# A minibinder against a GNAT family acetyltransferase

A tryptophan sits among the glutamates of one target helix, offering a broad ring and a hydrogen-bond donor on a largely acidic surface. It belongs to an acetyltransferase (GNAT) family protein from Staphylococcaceae. All the structures and binding outcomes here are computed, and none is measured.

Target sequence: MEFVNINLNFHKDIVIKFRKDSFKESFGHSKDLNEDEYILWLEEKVQEFPDGFLLLKKENEYIGQIELTIKKYKNRIVGYINLYYLTKPYRGKGYAEEMHTYALSYFENNGLEEYHLRVSPTNRRAIKFYQKNGLEKINEEHEGKVIRMRGYL

Starting binder, 89 residues: MSEEELLKELAKKIKKLSEEFIKSGKDNIESRRALRKAVKEAYKEVYKDPFVDYEDVLWEVAIYLGKNGKEEIKKLLISFVLPFLGFAQ

Folding the sequences together gives this model.
């Protein structure tokens, strides 16, 4: 299995597919995802954080996606996990742990001490995975639509 | 300026930009690219030294405008920067 940097000249269709599926998993639908805005957002983020925006590839098949950024939160600089995604056949097989190991290394290499993410409170599988990896809920945001979780490096 | 005053000033500028976009009737990647650029410039103009996270500020502007009756603009702005966290494991 290898990590491949996202290149929008080649990967536009697959990243849209994965993000739509991820949105549906989190919120039960993908109606609020605008494909053009997502691509425009990715154009900016891939240039700013090239090693944080990756596809997972196994045997010539794309099986997942990672989106990592670095942002400010209440006068602190934190790592931020925008997306962990795996296609269904590759879930529950240790690949999520590989993605998380990559993310921790990425944040460590950038000198960070903590990292955050937002997750739907109904995404029980994701919350369980994050809790297993030491993240804890620190806030509810967006009128309860998401929870914010924090981990340490 | 207070954090509230900065947010309201930015919301005023973004509301105008968003209304012009909606009125134009053009919604494609190039028109969205132009709007994103204009919104980012408005952010820089108001926050000058942007030590605050741009995406979080846009989220707050969207919420503020939605509470002030601008639901279509709220949806437009949320689509810009919403961190979509889906995890299928």
């Amino acid at each position: 299995m290898e990590f491949v940097n996202i290149n929008l000249n080649f990967h536009k269709d697959i990243v849209i597919k994965f993000r739509k599926d991820s949105f549906k998993e989190s919120f039960g639908h993908s109606k609020d995802l605008n494909e053009d805005e997502y691509i425009l957002w990715l154009e900016e983020k891939v240039q700013e954080f090239p090693d944080g925006f990756l596809l997972l590839k196994k045997e010539n098949e794309y099986i997942g996606q990672i989106e990592l950024t670095i942002k400010k939160y209440k006068n602190r600089i934190v790592g931020y996990i925008n997306l962990y995604y795996l296609t269904k056949p590759y879930r529950g097989k240790g690949y999520a742990e590989e993605m998380h190991t990559y993310a921790l290394s990425y944040f460590e290499n950038n000198g960070l001490e903590e990292y955050h993410l937002r997750v739907s409170p109904t995404n029980r599988r994701a919350i369980k995975f994050y809790q297993k990896n030491g993240l804890e809920k620190i806030n509810e945001e967006h009128e309860g639509k998401v929870i914010r979780m924090r981990g340490y490096l | 300026m207070s954090e509230e005053e900065l947010l309201k000033e930015l919301a005023k500028k973004i509301k105008k930009l968003s209304e012009e976009f909606i009125k134009s009737g053009k919604d494609n990647i190039e028109s969205r690219r132009a709007l994103r650029k204009a919104v980012k410039e408005a952010y820089k103009e108001v926050y000058k030294d942007p030590f605050v996270d741009y995406e979080d500020v846009l989220w707050e502007v969207a919420i503020y405008l939605g509470k002030n009756g601008k639901e279509e603009i709220k949806k437009l702005l949320i689509s810009f920067v919403l961190p979509f966290l889906g995890f299928a494991q």

Each variant is compared with the parent, the best design so far. Replacements are always in the binder, and the residues they contact are the target's.

## The fourth helix and the tail

The first variant combines S79Y, F80A and L82F. In the binder's fourth helix, Ser79 and Phe80 lie against target Glu37, and Leu82 against Phe23. The predicted effect on binding is about nil. Tyr79 meets Asp32, Ala80 hardly reaches Glu37, and Phe82 adds Leu33, so gains may offset losses.

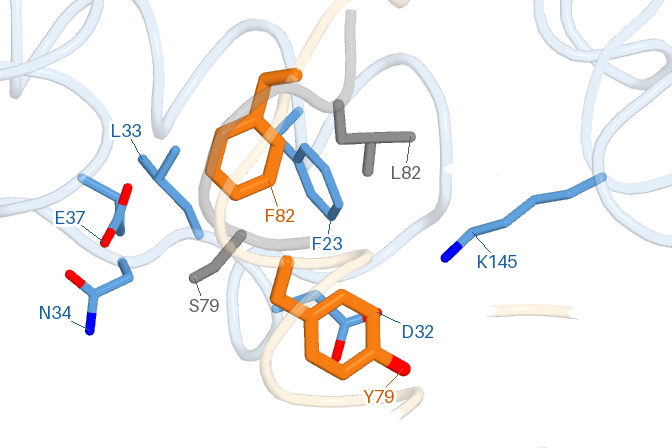
L82F and S79Y, with old side chains gray, new ones orange and target residues blue, including Phe23, Asp32, Leu33 and Glu37. Only one of the repeated predictions is pictured each time, with dashes for its possible hydrogen bonds; the text counts only contacts that most of the models share.

A88Q changes a tail alanine that touches target Tyr85 and pairs its backbone with Leu86. Modelling suggests essentially unchanged binding. Gln88 only grazes Tyr84, so the alanine's contacts probably count for little.

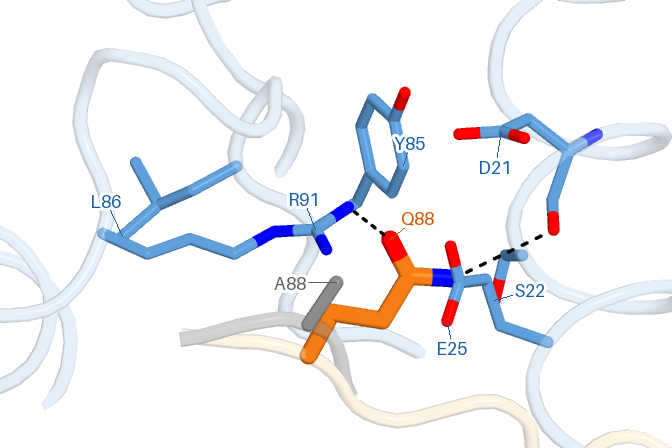
A88Q beside target Glu25, Tyr85 and Leu86.

## The second helix and the tail

R32H, W59S and G86N come together. Binder Arg32 forms a salt bridge with Glu37, Trp59 rests on and hydrogen-bonds to His142, and the Gly86 backbone bonds to Ser22. Predicted binding is tentatively reduced. His32 hydrogen-bonds to Glu37, Ser59 nearly loses His142, and Asn86 bonds to Tyr130 and the Arg118 backbone. Losing the charge or the indole could outweigh these additions.

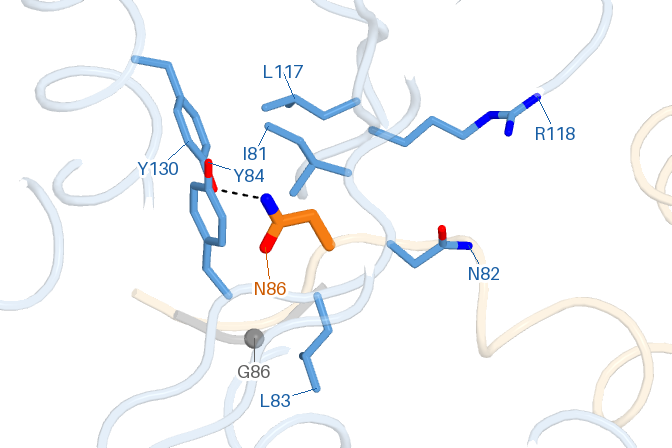
G86N near target Arg118 and Tyr130, with the old binder laid onto the new pose.

Next are R33W, R36E and F80N. Binder Arg33 pairs with Glu43 and Arg36 with Glu37 and Glu44, both leaning on Leu40, while Phe80 touches Glu37. The set is modelled as affinity-reducing. The binder shifts, Trp33 and Glu36 meet Asn34, and Asn80 has no lasting partner. Removing positive charge and adding a carboxylate opposite an acidic helix is the likely cost.

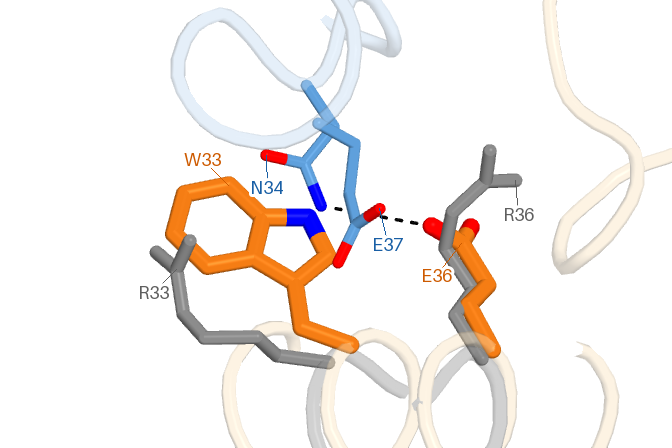
R36E and R33W near target Asn34 and Glu37, with the old binder overlaid on the new pose.

A88P returns to the alanine beside target Tyr85 and Leu86. Binding is expected to hold. Proline lacks an amide hydrogen, and the backbone pairing goes, but its ring settles against Leu117 and Tyr130, perhaps compensating.

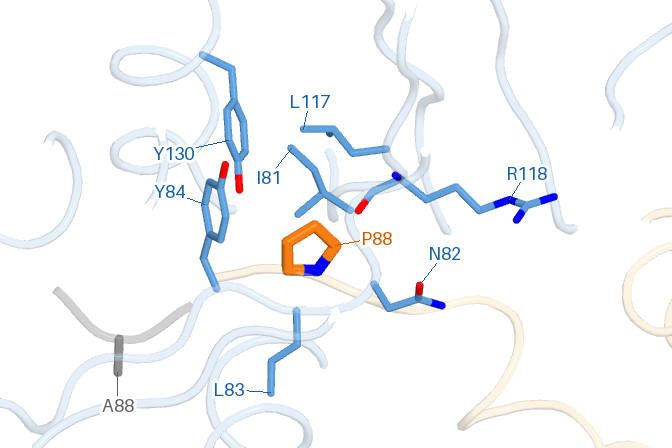
A88P near target Leu117 and Tyr130, with the old binder overlaid on the new pose.

I29K replaces a second-helix isoleucine lying against target Asp36 and Leu40. Predicted binding moves in neither direction. Lys29 finds no stable partner and the pose shifts, bringing binder Asp49 and Phe51 to target Lys72, which may balance the loss.

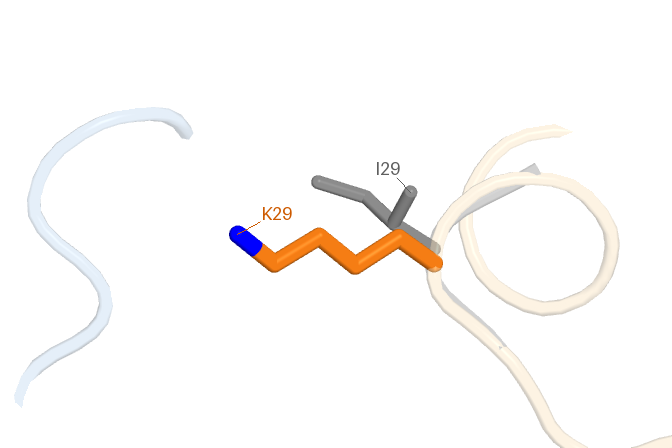
I29K with the old binder overlaid on the new pose and no target residue near enough to draw.

## Around the target's tryptophan

F84S changes a fourth-helix phenylalanine that only brushes target Arg19, Phe23 and Asn82. The calculation suggests better binding, and this variant becomes the parent. Ser84 fits against Trp41 and its backbone bonds to Tyr80, while the backbone of binder Pro83 bonds to Asn82. The smaller side chain probably lets the main chain approach its partners. The tail's contacts rearrange too.

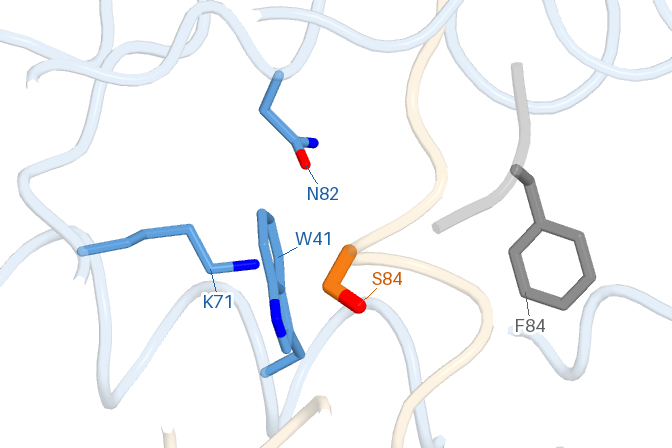
F84S near target Trp41, Lys71 and Asn82, with the old binder overlaid on the new pose.

On this parent come I29P, F80M and A88I. Binder Ile29 touches Asp36 and Leu40, Phe80 touches Glu37, and Ala88 now lies against Tyr84 and Tyr130. Computed binding is tentatively unchanged. Pro29 keeps only Asp36, Met80 keeps Glu37, and Ile88 adds Leu83, Leu117 and a backbone bond to Asn123. Extra burial in the tail may offset the lost Leu40 contact.

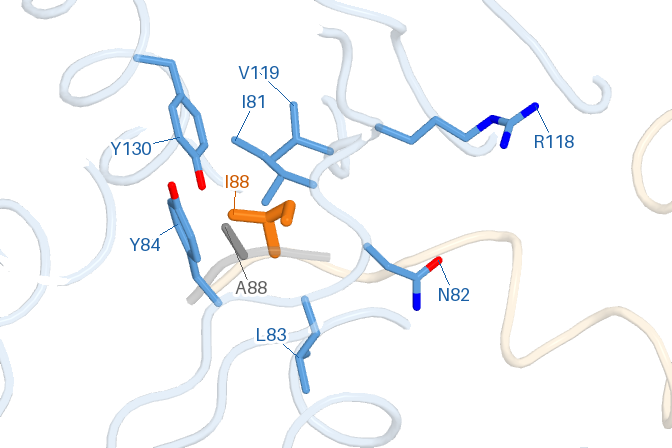
A88I among target Leu83, Tyr84 and Tyr130.

R36W replaces the arginine that bridges target Glu37 and Glu44 and lies along Leu40 and Trp41. It is predicted to reduce affinity. Trp36 contacts and hydrogen-bonds to Glu37, but a neutral indole presumably cannot stand in for the salt bridges.

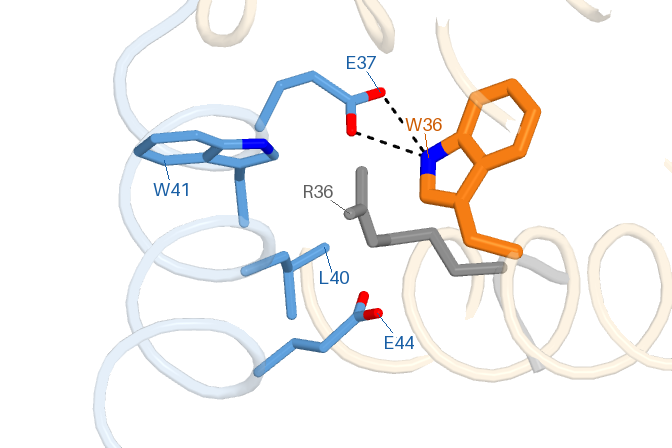
R36W facing target Glu37, Leu40, Trp41 and Glu44.

## The target's strands and acidic helix

D56E, G86F and Q89R are tried together. Binder Asp56 pairs with Arg118, Gly86 sits loosely near Tyr80 and Asn82, and Gln89 bonds to Glu25 and the Tyr84 backbone. The model expects binding to hold. Glu56 adds a salt bridge to Lys71 and Phe86 reaches Phe27, His142 and Val146. Arg89 makes only glancing contacts and binder Pro83 loses its bond to Asn82, so the changes plausibly cancel.

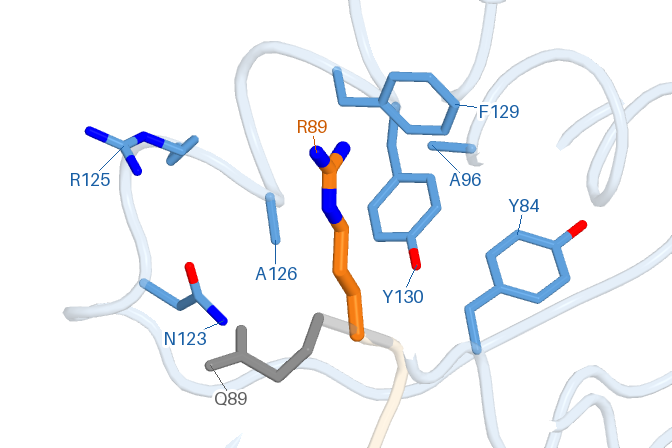
Q89R near target Tyr84, Asn123, Ala126 and Tyr130.

R36F again changes the arginine between target Glu37 and Glu44. Predicted binding goes sharply downward. Phe36 touches only Glu37, and binder Ile29 and Arg32 lose their packing against the acidic helix. Phenylalanine offers neither arginine's charge nor tryptophan's hydrogen bond, which may explain the larger penalty.

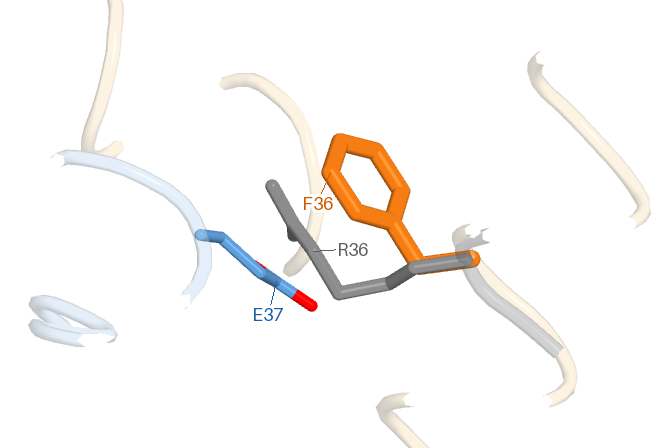
R36F beside target Glu37, with the old binder overlaid on the new pose.

Now take L82V, L85F and G86S. Binder Leu82 contacts Phe23 and Asp32, Leu85 contacts Arg118, and Gly86 skims the nearby strands. Modelling suggests poorer binding. Val82 moves to Glu37, Tyr38 and Trp41, Phe85 reaches Phe27 and Val146, and Ser86 bonds to Arg118 and Tyr130. The cost may lie elsewhere, since binder Pro83 leaves Tyr38 and Trp41, and binder Trp59 loses its bond to His142.

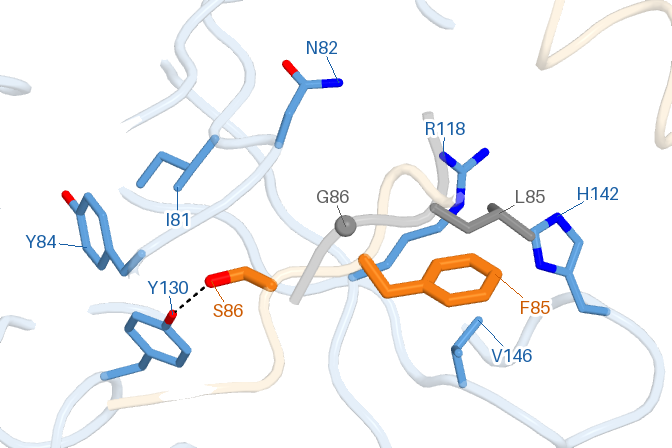
L85F and G86S near target Arg118, Tyr130 and Val146.

E55Q, W59N and F87L span the third helix and tail. Binder Glu55 bonds to Trp41 and pairs with Lys45, Trp59 holds His142, and Phe87 lies against Ser26, Phe27 and Val146. Binding is tentatively predicted to weaken. Gln55 touches Trp41 without either polar bond, and Asn59 scarcely reaches His142. Leu87 keeps and extends the old contacts, making the third-helix replacements the likelier cause.

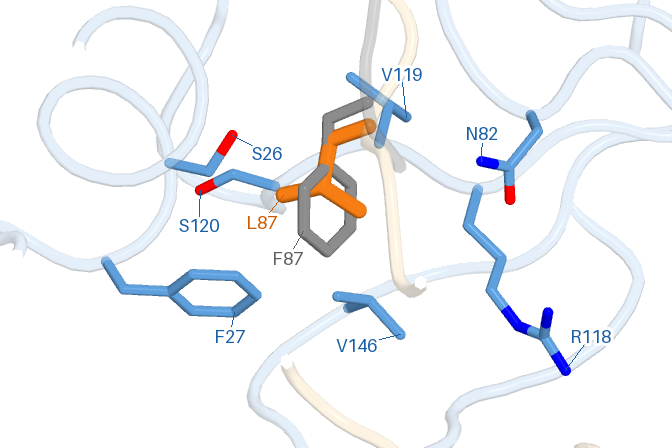
F87L among target Ser26, Phe27, Arg118 and Val146.

R33F, F80H and G86D alter the arginine on target Leu40 and Glu43, the phenylalanine on Glu37, and the loosely engaged glycine. The set is modelled as strongly affinity-reducing. In a shifted pose, Phe33 just brushes Glu37 and Hisns80 has no consistent partner. Asp86 bonds to Tyr80 and Asn82 and pairs with Arg118, apparently too little to repay the losses along the acidic helix.

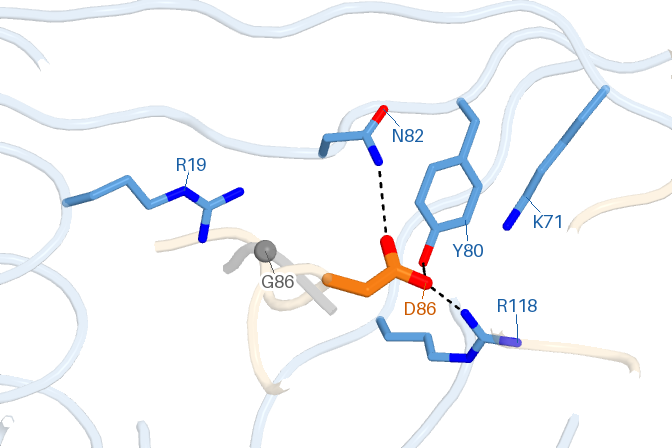
G86D near target Tyr80, Asn82 and Arg118.

R33D changes only the arginine on target Leu40 and Glu43. Binding is expected to fall. Asp33 makes no lasting contact, and binder Ile29 and Arg32 lose their packing too. As with the aromatic replacements here, the missing salt bridge is a likely cause, now perhaps joined by charge repulsion.

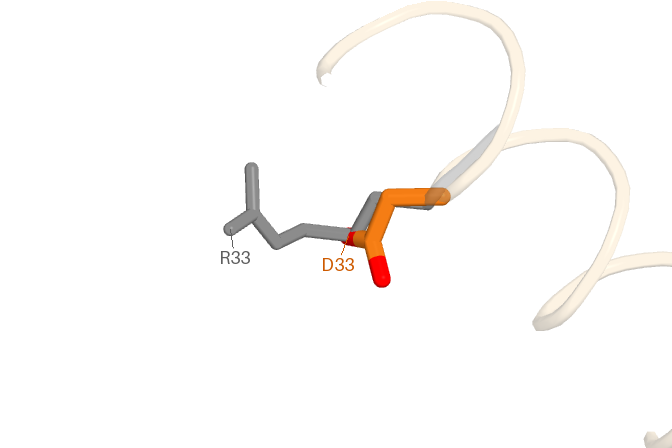
R33D with the old binder overlaid on the new pose and no target residue near enough to draw.

## The tail and the surface around target Lys71

I29H, D56E and F87W come next. Binder Ile29 touches Asp36 and Leu40, Asp56 pairs with Arg118, and Phe87 rests on Ser26, Phe27 and Val146. The predicted direction for binding is downward. His29 adds a hydrogen bond to Asp36, Glu56 adds salt bridges to Lys71 and Arg148, and Trp87 keeps the old partners. These contacts do not explain the decline, though binder Glu55 now sits close to the like-charged target Glu44.

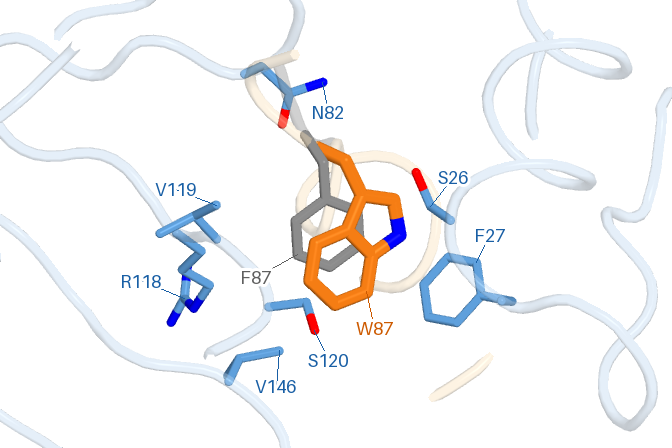
F87W among target Ser26, Phe27, Val119 and Val146.

P50K, F87A and A88L alter a binder loop and the tail. The Pro50 backbone bonds to target Lys72, Phe87 rests on Ser26, Phe27 and Val146, and Ala88 on Tyr84 and Tyr130. The calculation suggests better binding, and this variant becomes the parent. Lys50 and Ala87 only graze Lys72 and Ser26 respectively, while the Leu88 backbone bonds to Ser26. Binder Phe51 gains Lys74 and Arg76. Removing proline may let that loop settle, but no single replacement can take the credit.

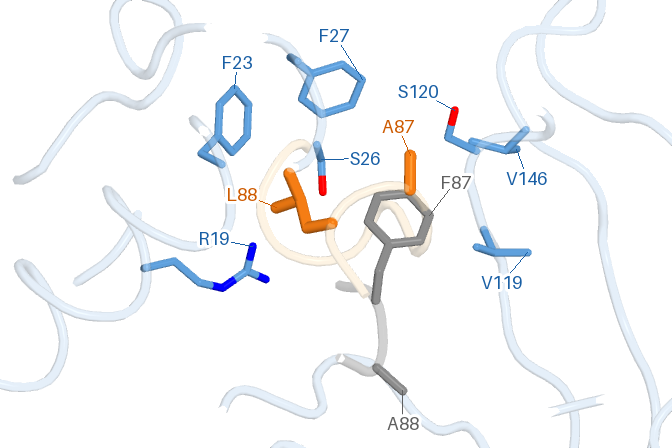
F87A and A88L near target Phe23, Ser26 and Phe27, with the old binder overlaid on the new pose.

## The whole interface

The best design carries P50K, F84S, F87A and A88L. Its predicted binding is far better than that of the starting binder, and its interface is modelled with confidence.

Final sequence: MSEEELLKELAKKIKKLSEEFIKSGKDNIESRRALRKAVKEAYKEVYKDKFVDYEDVLWEVAIYLGKNGKEEIKKLLISFVLPSLGALQ

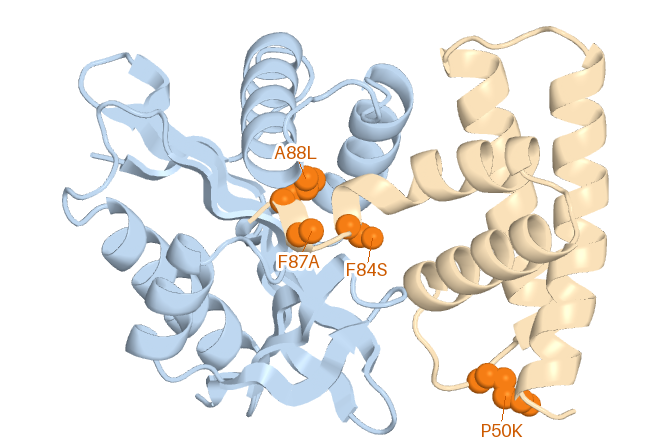
The final complex, with the target pale blue, the binder pale orange and side chains that differ from the start as orange spheres.

The predictions favor positive charge opposite the target's acidic helix, most clearly arginines at binder positions 33 and 36, whose long side chains cover Leu40 and reach the glutamates. Binder Arg32 on Glu37, Glu55 on Trp41 and Lys45, and Trp59 on His142 also look worth keeping, though they are only tested in combinations. Acidic side chains at binder positions 53 and 56 complement target Lys71 and Arg118, and the ring of binder Phe51 lies along the target's Lys74 loop.

At binder position 84, the predictions prefer a small serine to phenylalanine, with the backbone there and at Pro83 bonding to target Tyr80 and Asn82. Binder Leu82 and Leu85 supply hydrophobic contact on either side, while position 88 tolerates varied side chains. The predictions argue against aromatic or acidic residues at 33 and 36, and against adding tail contacts at the expense of those along the acidic helix.